# Shaping a minibinder for a Treponema oxidoreductase subunit

The target is 2-oxoacid:ferredoxin oxidoreductase subunit gamma from Treponema sp.

Target sequence, which may be one domain of the protein: MTKEIIFAGFGGQGVILAGKVLCLACMSDGKSVSHIPAYGAEMRGGTANCSVIISDEDIASPVIDKSDIVIALNKPSMVKFEKSLKENGLLIYNTSLIDSKPSRTDIKTLGIPVNAMAEESGNPRGINMVVLGVLAKLFPEMLSKHAHFTAALDQAISERNKKFNPLNIATIESAYAKDYVLE

Starting minibinder: MLEILIRQPNRKVTPESLVKILSIDDLDRLNEIDPGIIIVNLVSDENQLVFKIYPKLNEDDGTIYYISYPYEVDPDDPSKLTFIEDKIKIIKR

In silico complex, binder last:
């Protein structure tokens, strides 16, 4: 198994952190991983993204040309990164902030009200944690024990913010408990 | 400055492991994303290395090459890096 994933959104939506937490959790499950952060060059509103590879095999190159999965948390990220998705790949997009359908017709899509789900879990700022719960549900082959997120958060989160780890875990669990239907 | 993470399930990573994972074409792509120093955290089950990779201009032909400086990560203190002086690597086309 190899999954190539692009997480994309604005800075402050925590996409780079979410990718790192996923990598750390999958490392605990014995996977090869890579994580490459990137920031957009836009001066007026920085976009953020990261490229993640999770694999049962050694990673031959950490640089992604086309991905298996794109997560887009806002409209500019969806417009920019849907073209980076493989034919028959999966676009997960945030319907809380995106009111239009993706333009590609050769892919699978999943619209998720990520901000509403974060709020429902009692953690309105944890939209990136919702994404982790969704991925853990959809792709058990990447991560056999989503409980690995506890150690991953402890490693990735600053000392100042570790007090929110139980809340972030609850958000991940809330999203993991739901069922999702791809279109 | 770009900081990346790579984990391979090797028993031990070495300074030589970097060039087996990152080609010069990969380094060119990373330098396009964020021009400047590239920091690679290379992790295994047994140890971790940090590579500080500097893009350099070849004044003779105008091409970019890279110099990689490897560091051991202290297993008890992740902030403590020890330079591996005799393992500097020049990466050219």
């Amino acid at each position: 198994m190899t999954k190539e994933i692009i997480f994309a959104g604005f800075g402050g939506q925590g996409v780079i952190l979410a990718g790192k937490v996923l990598c750390l959790a999958c490392m605990s499950d014995g996977k090869s991983v890579s994580h490459i952060p990137a920031y957009g060059a836009e001066m007026r509103g920085g976009t953020a993204n990261c490229s993640v590879i999770i694999s049962d095999e050694d990673i031959a190159s950490p640089v992604i040309d086309k991905s298996d999965i794109v997560i887009a948390l806002n409209k500019p990220s969806m417009v920019k990164f849907e073209k980076s998705l493989k034919e028959n790949g999966l676009l997960i997009y945030n319907t809380s902030l995106i009111d239009s359908k993706p333009s590609r017709t050769d892919i699978k899509t999943l619209g998720i009200p990520v901000n509403a789900m974060a709020e429902e879990s009692g953690n309105p700022r944890g939209i990136n944690m919702v994404v982790l719960g969704v991925l853990a549900k959809l792709f058990p082959e990447m991560l056999s024990k989503h409980a690995h997120f506890t150690a991953a958060l402890d490693q990735a989160i600053s000392e100042r913010n570790k007090k929110f780890n139980p809340l972030n875990i609850a958000t991940i669990e809330s999203a993991y408990a739901k069922d999702y239907v791809l279109e | 400055m770009l900081e990346i993470l790579i984990r391979q399930p090797n028993r031990k990573v070495t300074p030589e492991s970097l060039v087996k994972i990152l080609s010069i074409d990969d380094l060119d792509r990373l330098n396009e994303i964020d021009p400047g120093i590239i920091i690679v955290n290379l992790v295994s089950d047994e140890n971790q290395l940090v590579f500080k990779i500097y893009p350099k201009l070849n004044e003779d032909d105008g091409t970019i090459y890279y110099i990689s400086y490897p560091y051991e990560v202290d297993p008890d203190d992740p902030s403590k890096l020890t330079f591996i002086e005799d393992k500097i690597k020049i990466i050219k086309r």

All structures and effects on binding here are computed predictions, not measurements.

## Design 1: Arg7Asn, Ser17Asp, Asp45Glu

In predicted binding, the Arg7Asn, Ser17Asp and Asp45Glu variant outperforms the starting design. Arg7, on the binder's first strand, lies against target Met27 and Gly30 and hydrogen-bonds to the backbone of target Lys31. The shorter Asn7 keeps only the Met27 contact and a backbone hydrogen bond to target Val33, while binder Gln8 gains packing against target Ile59.

Positions 17, in the first helix, and 45, in a loop, make no steady target contact before or after. Position 7 is thus the likeliest source of the gain, though it is not tested alone. All three substitutions carry forward into the working design.

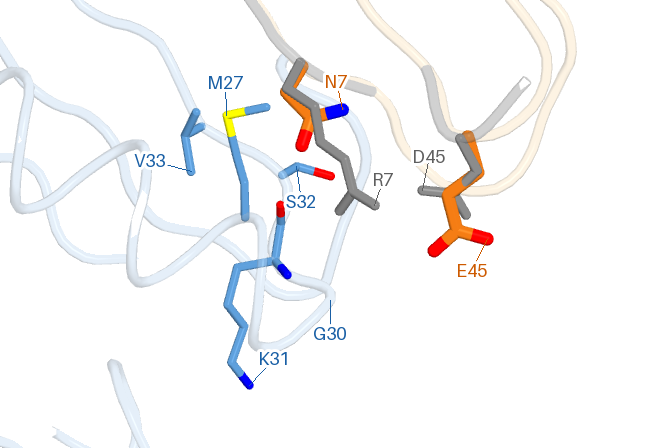
Arg7Asn and Asp45Glu, with old side chains in gray, new ones in orange, and target residues including Met27, Lys31 and Val33 in blue. The close-ups each come from a single predicted structure, whose polar contacts are dashed; a bond that most other predictions lack is treated as absent in the text.

## Design 2: Ile4His, Gln8Tyr

One would expect the Ile4His and Gln8Tyr variant to bind far more weakly than the working design. Both sites are on the first strand, where Ile4 rests on target Ile36, and Gln8 lies against target Asp58 and Ile59, hydrogen-bonding to the latter's backbone.

The variant cannot be placed reliably on the target, so its contacts are unknown. Polar histidine may suit a hydrophobic partner poorly, and tyrosine may be unable to reproduce glutamine's hydrogen bond.

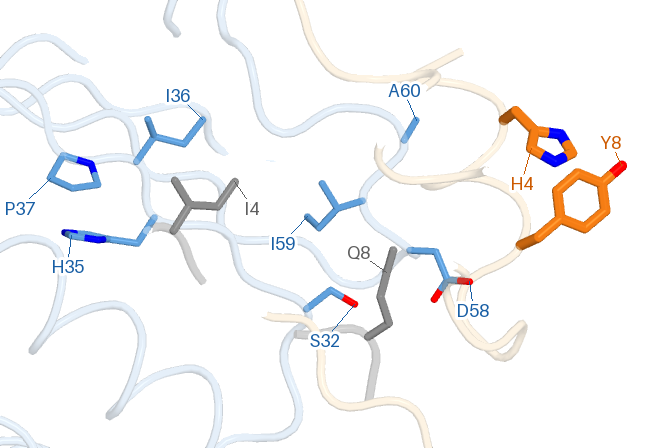
Gln8Tyr and Ile4His laid onto the earlier design's pose, with target Ile36, Asp58 and Ile59.

## Design 3: Ile4Tyr, Asn7Phe, Arg11Tyr

With Ile4Tyr, Asn7Phe and Arg11Tyr on the binder, predicted affinity falls steeply relative to the working design. Aromatic rings replace the side chains that meet target Ile36 and Met27, along with a loop arginine that forms a salt bridge to target Asp58. No dependable binding arrangement emerges. Crowding along the strand is plausible, but the blame cannot be assigned to one ring.

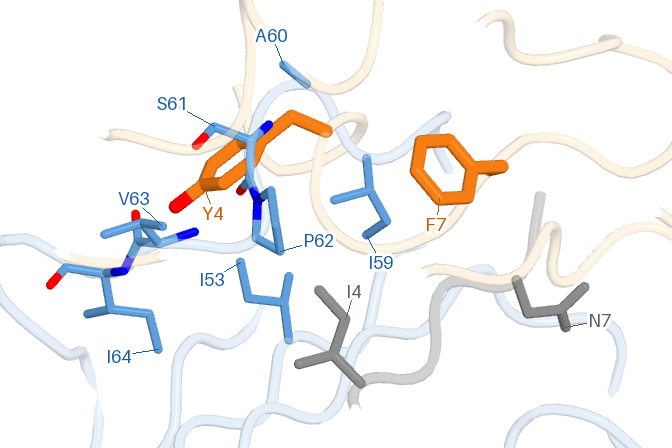
Asn7Phe and Ile4Tyr overlaid on the earlier pose, with target Ile53 and Ile59 through Ile64.

## Design 4: Glu3Ser, Ile6Leu, Ile21Val

If Glu3Ser, Ile6Leu and Ile21Val are made, binding is predicted to be much poorer. Binder positions 3 and 21 only graze the target in either form. On the strand, however, Ile6 sits against target Pro62, whereas Leu6 meets target Ser34.

The binder shifts, losing its packing from Leu5, Gln8 and Ile33 onto target Lys20, Ile59 and Ala38, respectively. A new salt bridge from binder Arg29 to target Asp65 does not compensate. Leucine and isoleucine are the same size but branch differently, so shape may matter at position 6.

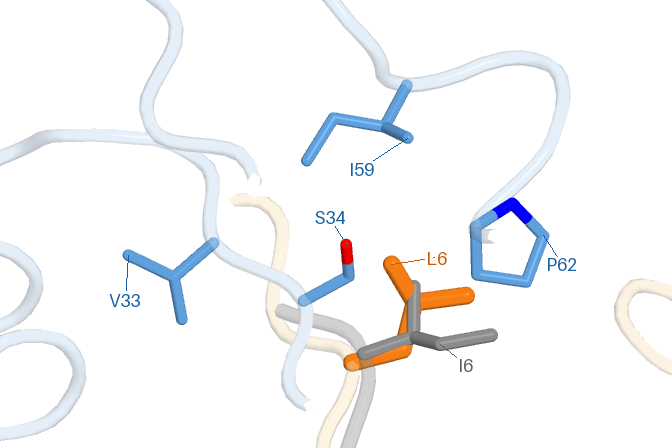
Ile6Leu with target Val33, Ser34, Ile59 and Pro62.

## Design 5: Leu5Ser, Gln8Phe, Leu30Met

The prediction is that Leu5Ser, Gln8Phe and Leu30Met greatly weaken the interface. In the working design, Leu5 leans on target Lys20 and pairs its backbone with target His35, while Leu30, in the second helix, covers target Ile36.

The variant's placement is too uncertain to read. Serine offers little nonpolar surface and phenylalanine lacks glutamine's hydrogen-bonding amide, so the strand may loosen in two places at once.

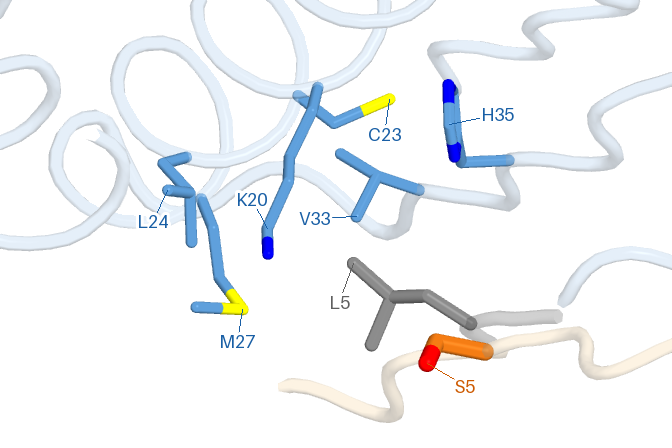
Leu5Ser with target Lys20, Met27, Val33 and His35.

## Design 6: Leu5Phe, Asn7Tyr, Lys12Pro

Modelled binding of the Leu5Phe, Asn7Tyr and Lys12Pro variant parallels that of the working design. Phe5 trades target Lys20 for Met27 and Val33, Tyr7 stays on Met27, and both keep their backbone hydrogen bonds. Binder Ile6 gains contact with target Ile59, while loop position 12 still has no steady partner.

Positions 5 and 7 appear to have room for rings, but the combination brings no clear gain and is not carried forward.

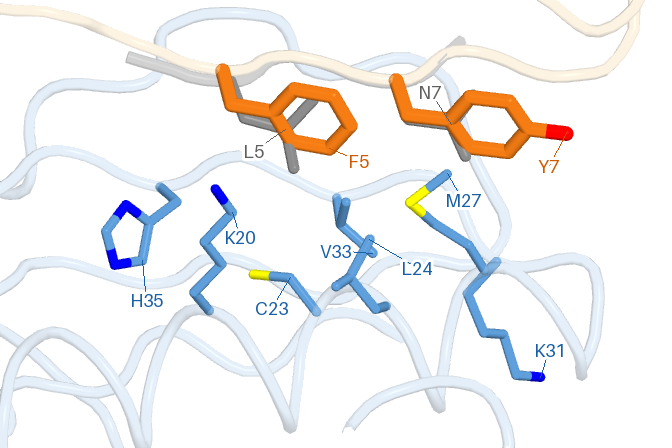
Leu5Phe and Asn7Tyr with target Lys20, Met27, Val33 and His35.

## Design 7: Ile4Leu, Arg11Glu, Leu22Lys

The Ile4Leu, Arg11Glu and Leu22Lys variant is expected to bind much more weakly than the working design. It has no trustworthy pose, leaving only the old contacts as clues. Leu4 reshapes the partner of target Ile36, Glu11 puts a negative charge where arginine paired with target Asp58, and Lys22 puts a charge where a loop leucine covered target Pro62. Any of these could contribute.

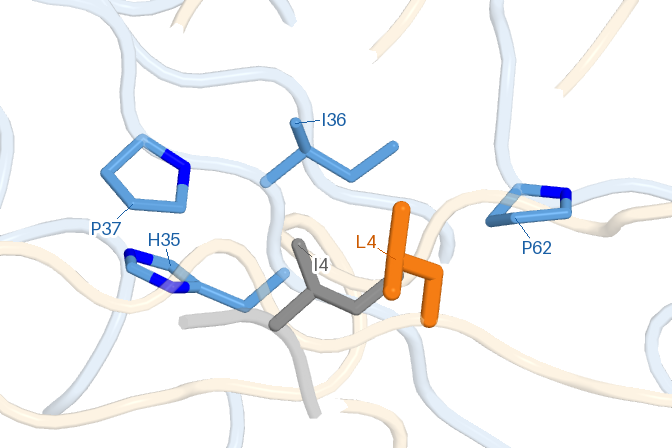
Ile4Leu superimposed on the earlier pose, with target His35, Ile36, Pro37 and Pro62.

## Design 8: Arg11Ser, Ile21Ser

With Arg11Ser and Ile21Ser on the binder, computed affinity drops sharply. Ser11 loses the salt bridge to target Asp58, and binder Gln8 no longer packs against target Ile59. Position 21, in the first helix, only brushes the target loop from Ile59 to Pro62, before and after.

Ile21 might help support the binder's own fold, which a small polar serine would do less well, but this pair cannot separate that effect from the lost salt bridge.

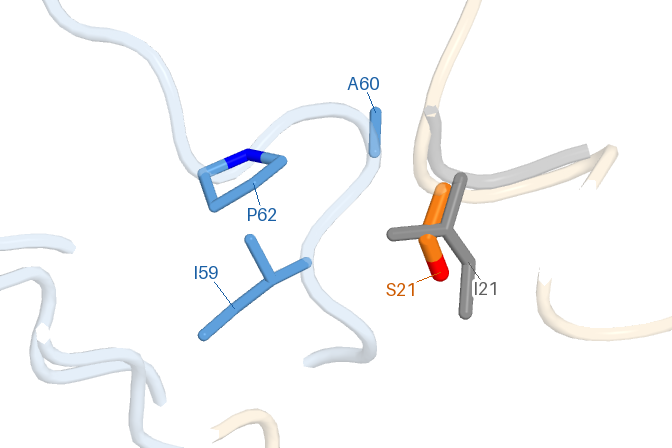
Ile21Ser with target Ile59, Ala60 and Pro62.

## Design 9: Gln8Leu, Pro9Ser

Making Gln8Leu and Pro9Ser is predicted to leave binding far poorer. Leu8 still touches target Asp58 but loses both the packing and the hydrogen bond to target Ile59. In the loop just past the strand, Ser9 exchanges proline's packing against target Lys31 and Ser32 for hydrogen bonds to Ser32. These new bonds do not rescue the design, perhaps because glutamine's hold on the target backbone matters more.

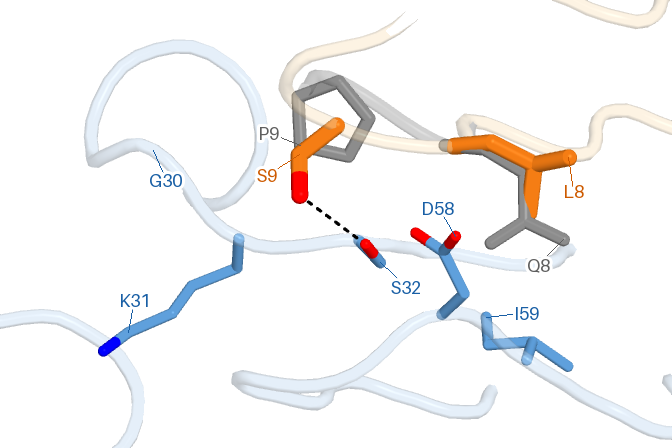
Pro9Ser and Gln8Leu with target Lys31, Ser32, Asp58 and Ile59.

## Design 10: Glu3Phe, Leu22Tyr

As modelled, Glu3Phe and Leu22Tyr weaken the interface severely. Phe3 skims the target much as glutamate does, and Tyr22 keeps leucine's contact with target Pro62. Yet the binder moves, and its Leu2, Leu5 and Gln8 lose their packing against target Pro37, Lys20 and Ile59, respectively. The added bulk may be accommodated at the expense of the strand's fit.

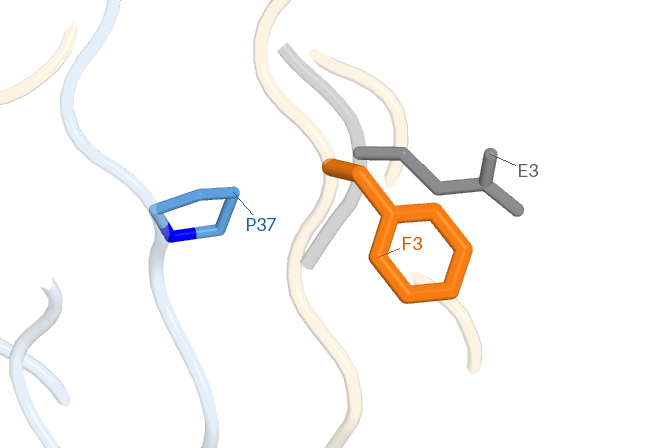
Glu3Phe with target Pro37.

## Design 11: Ile6Val, Arg11Trp

The Ile6Val and Arg11Trp variant underperforms the working design by a wide margin in predicted binding. Val6 still reaches target Pro62, but Trp11 finds no steady replacement for the salt bridge to target Asp58. Binder Gln8 and Pro9 lose packing against target Ile59 and Lys31, although binder Arg29 pairs with target Asp65.

Valine is one carbon smaller than isoleucine and may fill the site less well, though tryptophan could also be responsible.

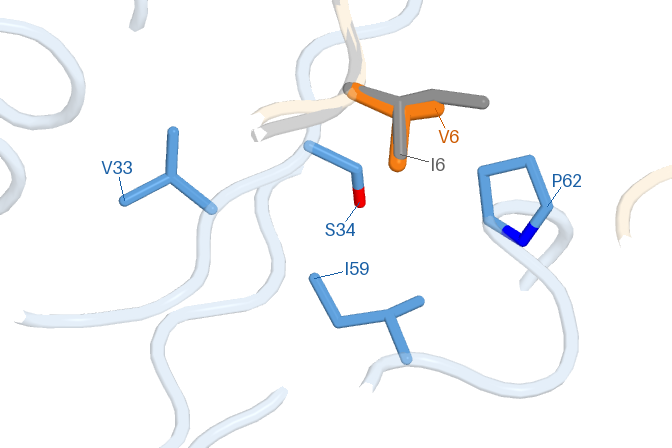
Ile6Val with target Val33, Ser34, Ile59 and Pro62.

## Design 12: Ile4Tyr, Arg11Ser, Leu30Thr

One would expect far weaker binding from the Ile4Tyr, Arg11Ser and Leu30Thr variant. In the working design, Ile4 and Leu30 converge on target Ile36 from the strand and the second helix. Here one grows and the other becomes smaller and more polar, while position 11 loses its charge. Disruption of that hydrophobic cluster is a reasonable guess, but there is no reliable pose to confirm it.

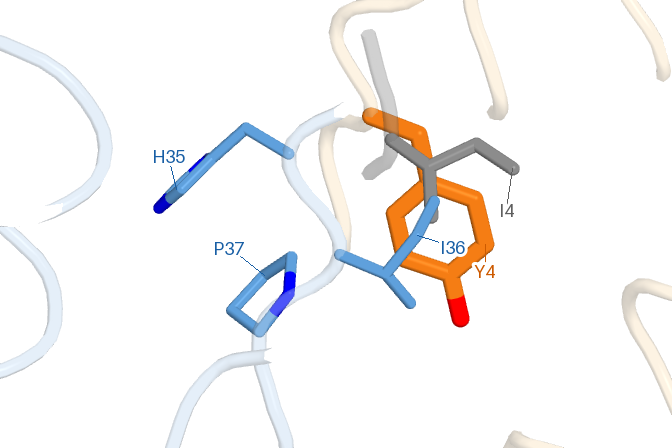
Ile4Tyr with target His35, Ile36 and Pro37.

## Design 13: Asn7Ala, Arg11Met

With Asn7Ala and Arg11Met on the binder, predicted affinity roughly matches that of the working design, which stays unchanged. Ala7 retains both the contact with target Met27 and the backbone bond to target Val33. Met11 gives up the salt bridge to target Asp58, binder Gln8 loses packing against target Ile59, and binder Arg29 gains a salt bridge to target Asp65.

Arg11 therefore looks dispensable, at least here. That raises suspicion of Ile21Ser in design 8 and Ile6Val in design 11, where similar contact changes do not explain the large losses.

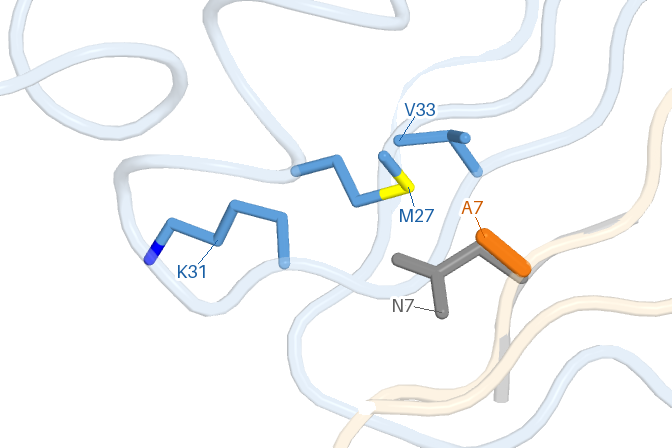
Asn7Ala with target Met27, Lys31 and Val33.

## Design 14: Leu5Ala, Pro9Glu, Arg11Glu

If Leu5Ala, Pro9Glu and Arg11Glu are made, binding is expected to be much poorer. Alanine trims the side chain that meets target Lys20, and glutamates replace the proline beside target Lys31 and Ser32 and the arginine beside target Asp58. The variant settles into no convincing pose. Repulsion from Asp58 could make an acidic loop costlier than a merely neutral one.

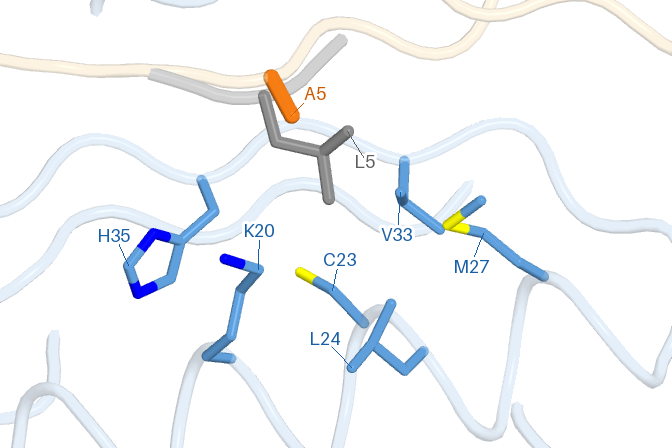
Leu5Ala laid onto the earlier pose, with target Lys20, Met27, Val33 and His35.

## Design 15: Asn7Tyr, Pro9Ala

The prediction is that Asn7Tyr and Pro9Ala strengthen the interface. Tyr7 keeps the contacts with target Met27 and Val33. Ala9 preserves proline's packing against target Lys31 and Ser32 and adds a hydrogen bond from its own backbone to Ser32. Elsewhere, binder Ile6 reaches target Ile59, binder Asn10 bonds to the backbone of target Asp56, and binder Arg29 forms the salt bridge to target Asp65.

Unlike proline, alanine has a backbone NH and no ring to restrict it, which may let the loop settle closer. Tyr7 brings no evident gain in design 6, hinting at a role for Ala9, but neither is tested alone. Both enter the working design.

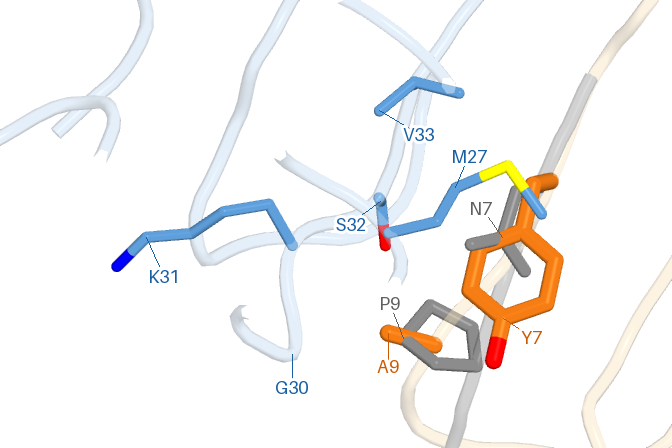
Asn7Tyr and Pro9Ala with target Met27, Lys31, Ser32 and Val33.

## Design 16: Leu5Ser, Tyr7Met

Computed binding of the Leu5Ser and Tyr7Met variant falls short of the new working design's. The backbone bonds to target His35 and Val33 survive, and Met7 still meets target Met27. However, Ser5 loses the contact with target Lys20, and binder Ala9 no longer nestles against target Lys31 and Ser32. Backbone pairing seems to work best with side-chain packing around it, such as leucine against lysine's hydrocarbon stem.

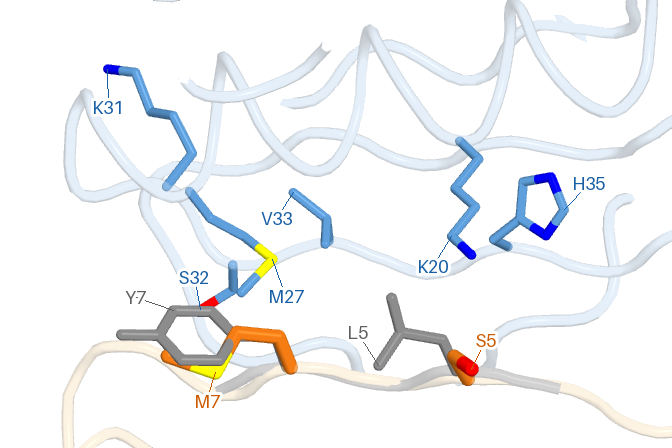
Tyr7Met and Leu5Ser with target Lys20, Met27, Val33 and His35.

## Design 17: Glu3Ala, Gln8Met, Lys20Ile

The Glu3Ala, Gln8Met and Lys20Ile variant is expected to bind more weakly than the working design. Binder positions 3 and 20 remain at the fringe, near target Pro37 and Ala60. Met8 preserves packing against target Asp58 and Ile59 but loses the hydrogen bond to the Ile59 backbone, and binder Ala9 loses packing against target Ser32. Methionine has about glutamine's reach, which suggests that the amide itself is useful.

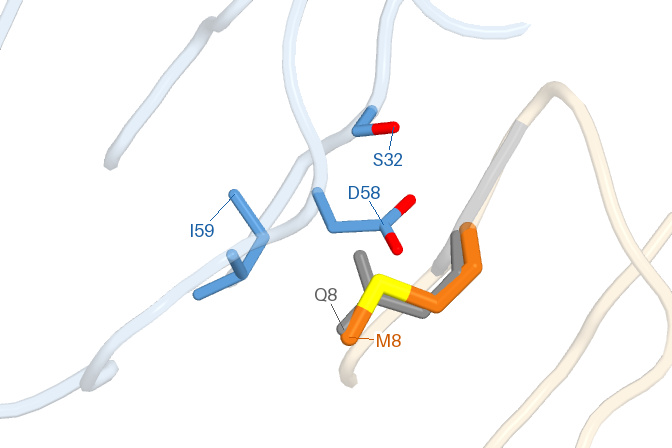
Gln8Met with target Ser32, Asp58 and Ile59.

## What this target wants from a binder

The best overall is design 15, predicted to bind far better than the start. Relative to that sequence, it carries Arg7Tyr, Pro9Ala, Ser17Asp and Asp45Glu, and its interface is modelled with confidence.

Final sequence: MLEILIYQANRKVTPEDLVKILSIDDLDRLNEIDPGIIIVNLVSEENQLVFKIYPKLNEDDGTIYYISYPYEVDPDDPSKLTFIEDKIKIIKR

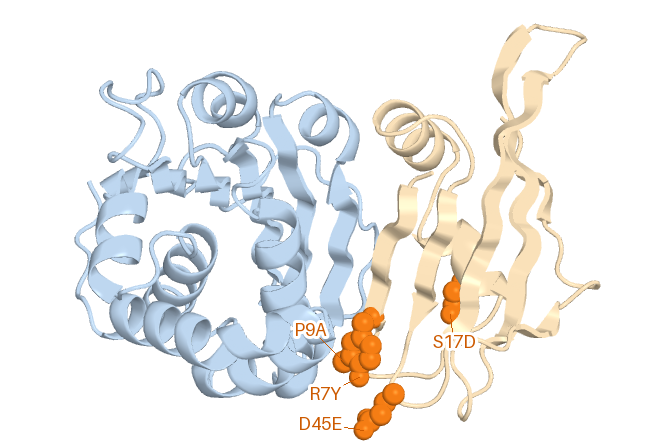
The final complex, with the target in pale blue, the binder in pale orange and side chains that differ from the start as orange spheres.

The predictions favor a binder strand whose backbone pairs with target His35 and Val33 through positions 5 and 7, surrounded by closely fitted hydrophobic side chains. Binder Ile4 and Leu30 cover target Ile36, binder Ile6 and Leu22 cover target Pro62, and binder Leu2 and Ile33 meet target Pro37 and Ala38. Position 5 appears to prefer a large nonpolar residue, leucine or phenylalanine, while position 7 reaches target Met27 with side chains as different as alanine and tyrosine.

Among polar contacts, they favor glutamine at position 8, bonded to the backbone of target Ile59, and alanine at 9, alongside Tyr7, offering its backbone to target Ser32. Binder Asn10, Asp26 and Arg29 add links to target Asp56, Ser61 and Asp65. Binder Arg11 pairs with target Asp58, though methionine is tolerated there in one combination.

Because the substitutions come in groups, the warnings are inferences. The predictions argue against replacing Gln8, reshaping Ile4 or Ile6 even conservatively, shrinking Leu5 or Ile21, disturbing Leu22 or Leu30, and placing negative charge near target Asp58.